Our target is the putative esterase HI_1161, from Eubacteriales: MDSCSKRGMSDGELVRGFNELHYSNGGEPMFDKYNGISIVAAGDGWAEGELEVSRHSLNPHGIVHGGALAALADTVGGAATFAAYRRGCVTVNYSMNFLRPAWGSNRKIRCRAQAVKLGRTLSVFGMSLTDDEGMEVASGNFTFYITGWMKSEEEKEPGAI

We start from this 80-residue minibinder: MSDAEKIKEILSKTPDKSAFALRDALKDNGFIIDLVLFIFPDRDDPSITRLIVVYTNENGKQRDATYHVKDGDVTFISAA

Modelled complex:
Amino acid sequence: MDSCSKRGMSDGELVRGFNELHYSNGGEPMFDKYNGISIVAAGDGWAEGELEVSRHSLNPHGIVHGGALAALADTVGGAATFAAYRRGCVTVNYSMNFLRPAWGSNRKIRCRAQAVKLGRTLSVFGMSLTDDEGMEVASGNFTFYITGWMKSEEEKEPGAI
Amino acid sequence: MSDAEKIKEILSKTPDKSAFALRDALKDNGFIIDLVLFIFPDRDDPSITRLIVVYTNENGKQRDATYHVKDGDVTFISAA
């Protein structure tokens, strides 16, 4: 809808939408930032982010928790969806394969999300997660549902009745 | 010198225009946490990359600045 059709979306509108997704509450850490997850860049059909490894990222065996890797991929896929649709989203489904141990000695785990499908209401992203040496530690496939797509604030004023 | 001019110079001096390399160059020059890049092809001229830098200034306020990158040349477009 608005990805190619409006030249007038300001950089401020993009930034505010991004902040609403990732840093609402006036900069108080939400789940992602609290867990050392950050977005580095986003563009059409892709995003890149990273998880900064700390003792709090690890399972008892000193390996980055599979849930932390899933959270990293989820966050990066959400950013990629926002960059493509300029809308928020929710995760519908995902699968992941944990291919190699993401050892706690790594400084960062990086994630790239790449579009498999950018549909009208659903986005699908393939995920690749790599360690400090560039070895793939996990892969995944995430599906997101675009929120707000079917109801425009311009078309409906709040407080109708 | 404005932050937008400092950023332009850093971007211009960074040969590797990959997202991680640009992010690292900005951080190495004192732009800190919450640095995010938005990277799109320009709608009117696909040889131009539109680069939006979201950063936190020295006063702790989030700002953004937009640049065009063409053939390694960086042009300032706008800031907020």
């Amino acid at each position: 809808m608005d990805s190619c059709s409006k030249r007038g979306m300001s950089d401020g509108e993009l930034v505010r939408g991004f902040n609403e997704l990732h840093y609402s509450n006036g900069g108080e850490p939400m789940f992602d930032k609290y867990n050392g997850i950050s977005i580095v860049a986003a563009g059409d059909g892709w995003a890149e982010g990273e998880l900064e490894v700390s003792r709090h990222s690890l399972n008892p065996h000193g390996i980055v928790h599979g849930g932390a890797l899933a959270a990293l991929a989820d966050t990066v896929g959400g950013a990629a969806t926002f960059a493509a649709y300029r809308r928020g989203c929710v995760t519908v489904n995902y699968s992941m394969n944990f291919l190699r141990p993401a050892w706690g000695s790594n400084r960062k785990i990086r994630c790239r999300a790449q579009a498999v499908k950018l549909g009208r209401t659903l986005s699908v992203f393939g995920m690749s997660l790599t360690d400090d040496e560039g070895m793939e530690v996990a892969s995944g496939n995430f599906t997101f549902y675009i929120t707000g797509w079917m109801k425009s604030e311009e078309e409906k004023e709040p407080g109708a009745i | 010198m404005s932050d937008a001019e400092k950023i332009k110079e850093i971007l211009s001096k960074t040969p590797d225009k990959s997202a991680f390399a640009l992010r690292d160059a900005l951080k190495d020059n004192g732009f800190i946490i919450d640095l995010v890049l938005f990277i799109f092809p320009d709608r009117d001229d696909p040889s131009i990359t539109r680069l939006i830098v979201v950063y936190t200034n020295e006063n702790g306020k989030q700002r953004d600045a937009t640049y065009h990158v063409k053939d390694g040349d960086v042009t300032f477009i706008s800031a907020a």

Let's look at the site. The binder's first strand pairs with a target strand, binder L37 and I39 making backbone hydrogen bonds along the target's V40 to A42 stretch. Binder V36, F38 and F40 cover a hydrophobic patch that includes target L14 and F18. On one flank, the binder's second helix sets F20 and R23 against target V40. On the other, its second and third strands meet target helix residues D11, V15 and N19.

Every structure and outcome here is a computer prediction, and none has been measured.

## Round 1: N57D+Q62P

N57D+Q62P is predicted to stabilize the complex and becomes the running best. On the binder's third strand, proline gives up glutamine's hydrogen bond to target N19 and rests against target Y23, while binder T66 lets go of target D11. Position 57 has no lasting contact before or after, so the contacts offer no clear reason for the gain.

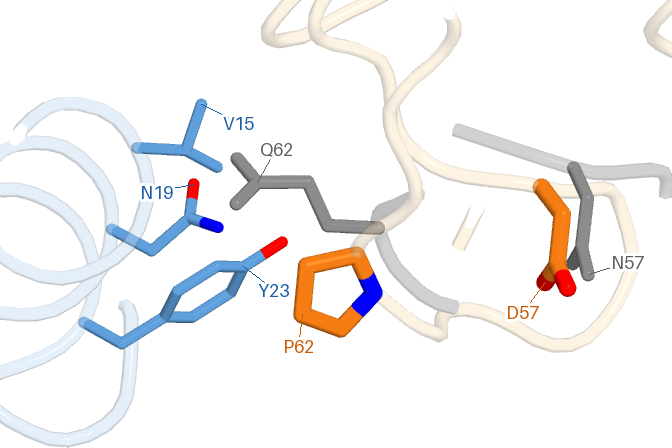
Q62P and N57D, with old side chains in gray, new ones in orange, and target V15, N19 and Y23 in blue. Only one of the repeated predictions is pictured each time, with dashes for its possible hydrogen bonds; some don't hold up in repeat predictions, and the text doesn't count them.

## Round 2: D34W+F40Y

With D34W+F40Y, computed binding goes down sharply. Binder D34 trades its salt bridge to target K33 for tryptophan packing against K33 and Y23. Tyrosine at binder position 40 hydrogen-bonds to target R86 and the A83 backbone, but leaves L14. The new polar bonds may not repay the lost hydrophobic contact and charge pair.

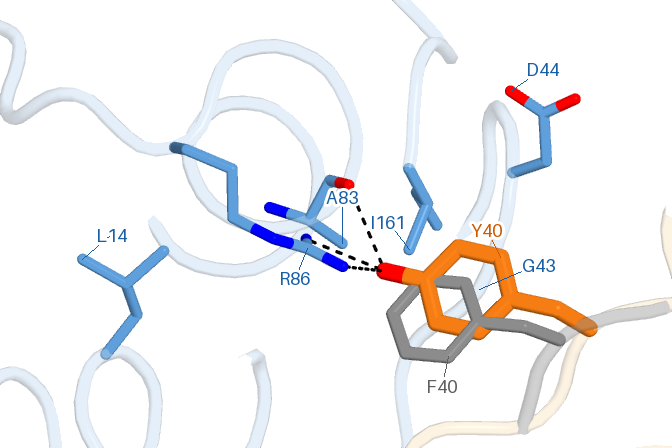
F40Y among target L14, G43, D44, A83 and R86.

## Round 3: R23E+I39F

R23E+I39F is predicted to destabilize the complex severely, leaving no reliable bound structure. Binder R23 normally pairs with target E50, which glutamate could repel, although target K108 and R110 are also near. Binder I39 lies against target W46, where a bulkier ring might disturb the strand pairing.

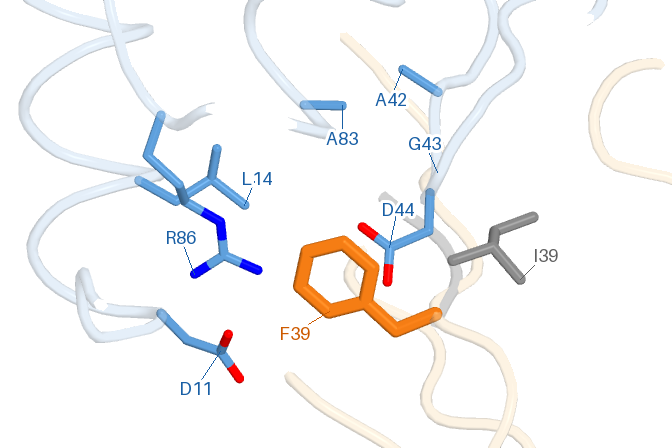
I39F laid onto the earlier design's position, near target A42, G43 and D44.

## Round 4: L35M+P62Q

Computed binding goes up with L35M+P62Q, and this design, still carrying N57D, is the new running best. The restored glutamine regains its hydrogen bond to target N19 while keeping the Y23 contact, and binder D34 now hydrogen-bonds to Y23. Methionine 35, like the leucine before it, only grazes target I39. The added hydrogen bonds plausibly help, but we can't credit either mutation alone.

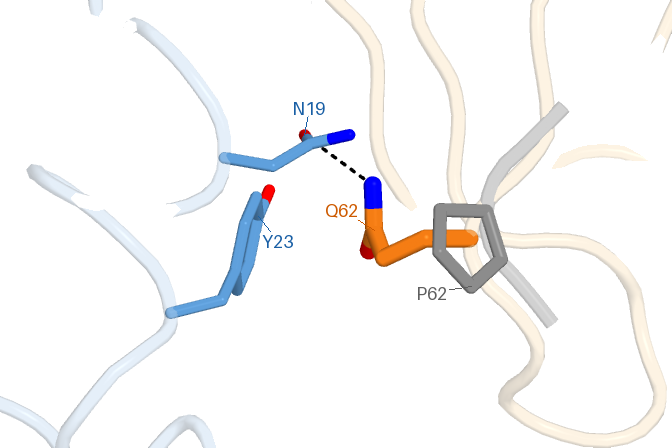
P62Q beside target N19 and Y23.

## Round 5: R23H+D73E

R23H+D73E leaves computed binding essentially unchanged, so the running best stands. Histidine still touches target V40 but loses the E50 salt bridge, along with arginine's closeness to the positive K108 and R110. Binder D24 now pairs with those two, though it also nears target E50. Gains and losses may roughly cancel. Binder position 73 stays off the interface.

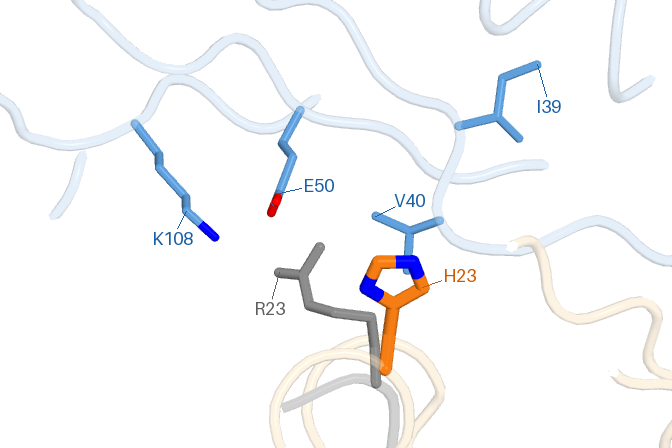
R23H with target I39, V40, E50 and K108.

## Round 6: L37E+I39V

For L37E+I39V, computed binding falls steeply, and the binder can't be placed with confidence. Both positions supply the backbone pairing. Glutamate puts a charge where leucine meets target A41, and valine shortens the side chain reaching target W46. Either could loosen the strand.

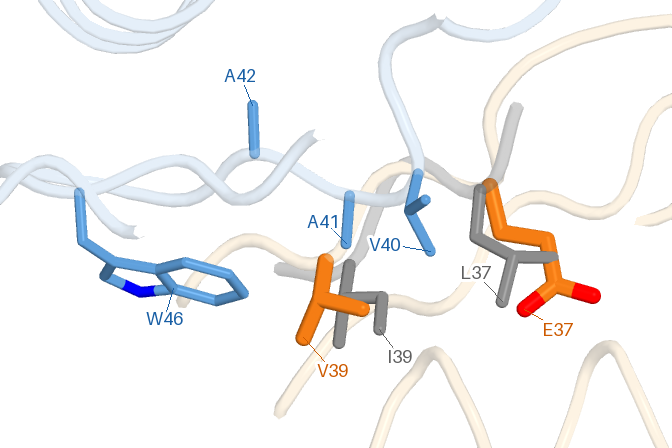
L37E and I39V opposite target V40, A41, A42 and W46.

## Round 7: V36I+R43I

V36I+R43I is predicted to destabilize the complex strongly. The binder shifts: I36 now makes backbone bonds to target V40 and A42, while binder L37 leaves V40 and A41 for target F18. It looks as though the strand slips out of register. Out in a loop, binder I43 settles against target R7, which the arginine only brushes, apparently without compensating.

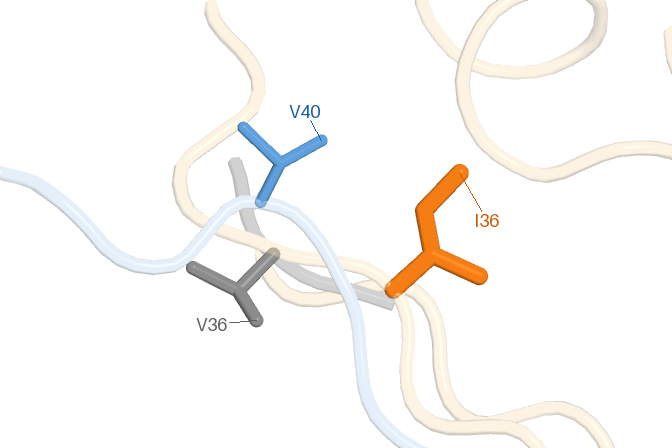
V36I at target V40, with the old binder laid onto the new arrangement.

## Round 8: L37W+Q62M

Computed binding goes down with L37W+Q62M. Tryptophan keeps the backbone bonds but loses contact with target A41. Methionine lies against target R16 and N19, giving up glutamine's hydrogen bond and its Y23 contact. Binder R23 also loses its salt bridge to target E50, and new hydrogen bonds elsewhere seem not to cover these costs.

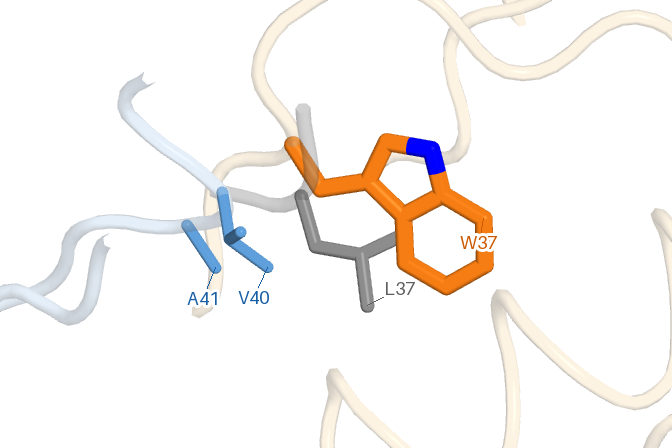
L37W next to target V40 and A41.

## Round 9: P41S+D64Y

P41S+D64Y is predicted to destabilize the complex. Yet serine adds a backbone hydrogen bond to target D44, and tyrosine keeps the target V15 contact while reaching D11 and bonding to the G12 backbone. The cost may lie elsewhere: binder F38 leaves target F82 and A83, and binder D34 loses its bond to target Y23.

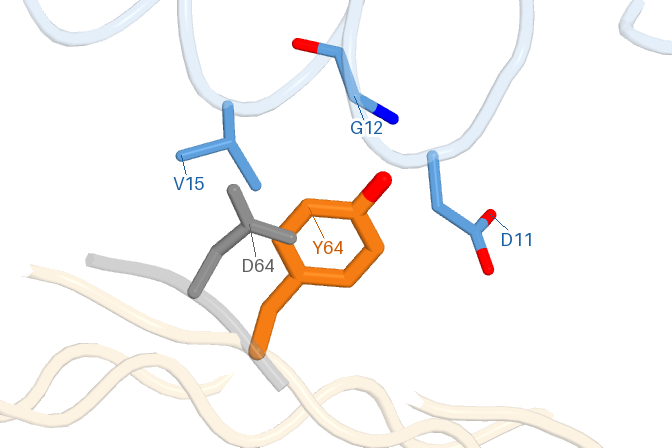
D64Y against target D11, G12 and V15.

## Round 10: D24W+Q62V

D24W+Q62V brings a large drop in computed binding, with no dependable structure to inspect. Valine can't reproduce glutamine's side-chain hydrogen bond to target N19. Binder D24 only skims target R110, so its old contacts say little about what tryptophan does.

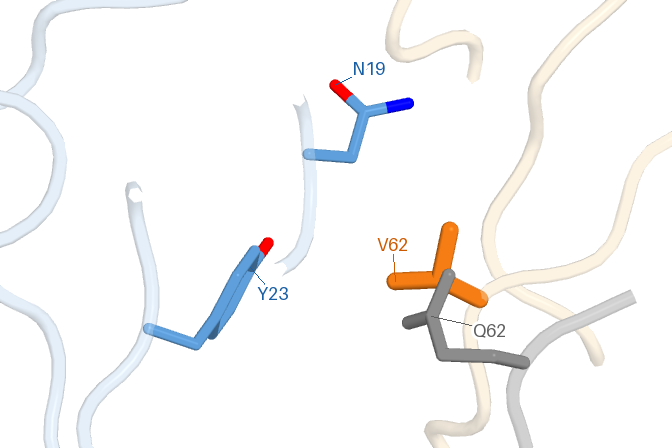
Q62V facing target N19 and Y23.

## Round 11: D24Q+Q62A

With D24Q+Q62A, computed binding again goes far down, and the placement is again uncertain. The change at 24 is milder, while alanine removes the amide that reaches target N19. That points toward position 62, but only tentatively, since proline lacks the amide too and is tolerated in round 1.

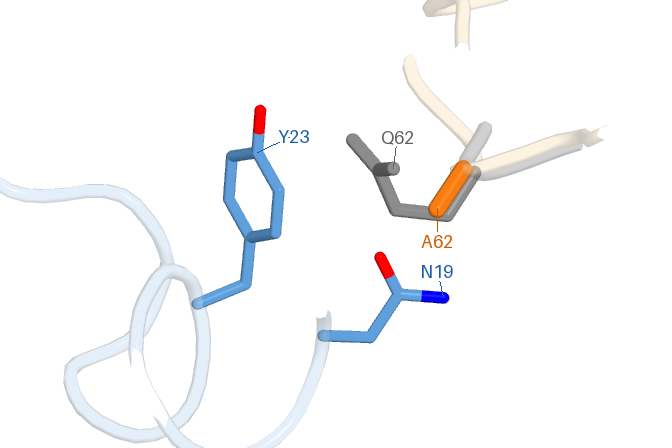
Q62A overlaid on the earlier design's position, with target N19 and Y23.

## Round 12: F20Y+F38L

F20Y+F38L is predicted to destabilize the complex greatly. Tyrosine 20 keeps the same target partners, V40, E48 and R110. Leucine 38 holds target L14 and F18 but no longer reaches A42, F82 or A83, and binder D34 loses its Y23 bond. An underfilled hydrophobic patch is the likelier cause, though the mutations aren't tested separately.

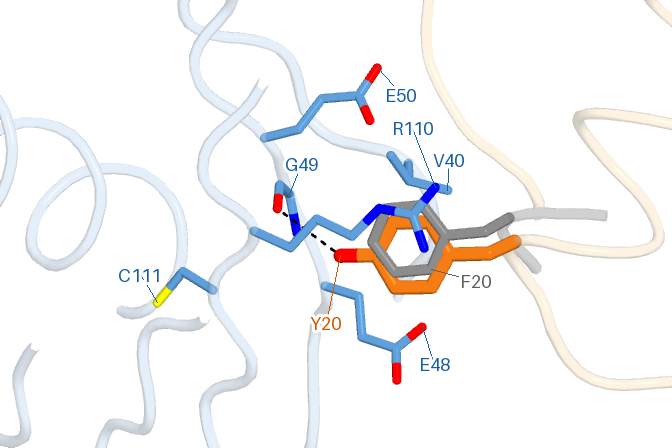
F20Y surrounded by target V40, E48, E50 and R110.

## Round 13: A19F+Q62E

Computed binding plunges with A19F+Q62E, and no trustworthy complex emerges. Binder A19 sits just within reach of target V40, A41 and E48, so a phenyl ring may not fit. Glutamate at 62 keeps glutamine's shape but adds a charge and loses the hydrogen-bond donor beside target N19.

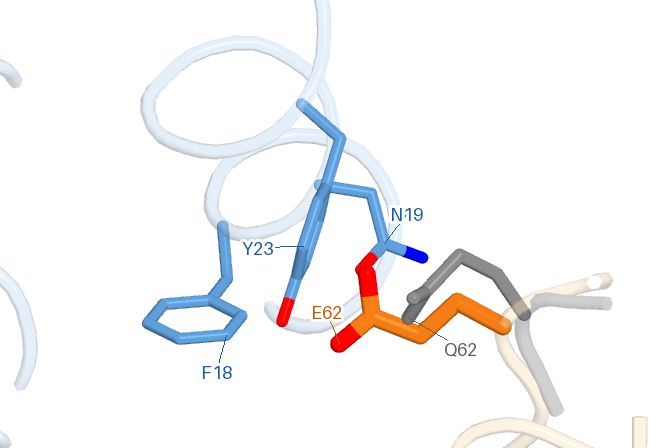
Q62E superimposed on the earlier design's position, near target F18, N19 and Y23.

## Round 14: D24W+L37I

D24W+L37I is predicted to destabilize the complex by a wide margin. Tryptophan hardly engages the target, just brushing K108. Isoleucine preserves the backbone pairing but loses target A41, perhaps because it branches closer to the backbone, and binder D34 releases target Y23. These modest changes don't fully explain so large a loss.

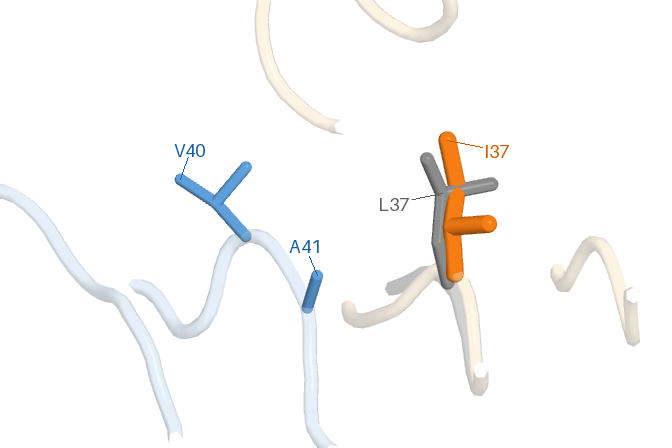
L37I alongside target V40 and A41.

## Round 15: D34L+T56Y

D34L+T56Y sends computed binding far down, leaving the binding mode unresolved. Leucine can't make aspartate's hydrogen bond to target Y23, and tyrosine adds bulk where binder T56 only just meets that same ring. Lost polarity or crowding could be responsible.

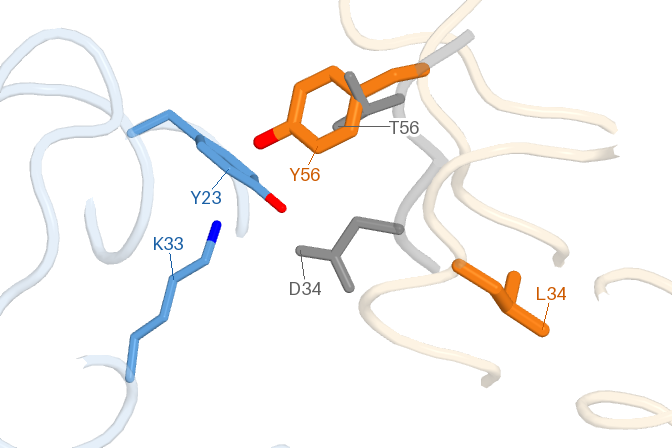
D34L and T56Y laid onto the earlier design's position, with target Y23 and K33.

## The design and the site

The best design overall comes from round 4: MSDAEKIKEILSKTPDKSAFALRDALKDNGFIIDMVLFIFPDRDDPSITRLIVVYTDENGKQRDATYHVKDGDVTFISAA

It differs from the start only by L35M+N57D, yet its computed binding is far higher, and its interface is modelled with confidence. Neither residue makes substantial target contact, so their effect is presumably indirect.

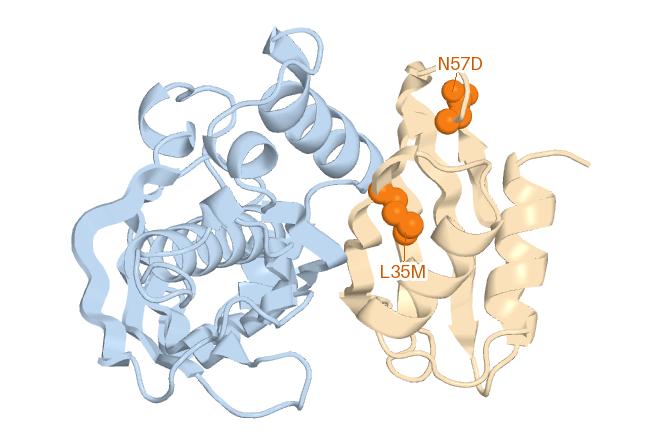
The whole final complex, with the target pale blue, the binder pale orange, and the side chains changed by L35M+N57D as orange spheres.

So what does this target want? The predictions favor a binder strand paired in register with target V40 to A42, with leucine at 37 and isoleucine at 39. They favor V36, F38 and F40 over the target's hydrophobic patch, and an aromatic ring at 20 against target V40. Around that core they favor polar partners: binder Q62 for target N19 and Y23, binder D34 for Y23, and binder R50 for target D11. Position 23 appears to accept arginine or histidine.

Because the mutations come in pairs, the warnings are inferences. The predictions lean against shrinking F38, reshaping or charging the pairing strand, adding bulk at 19, and replacing the polar side chains at 34 and 62 for the sake of extra packing.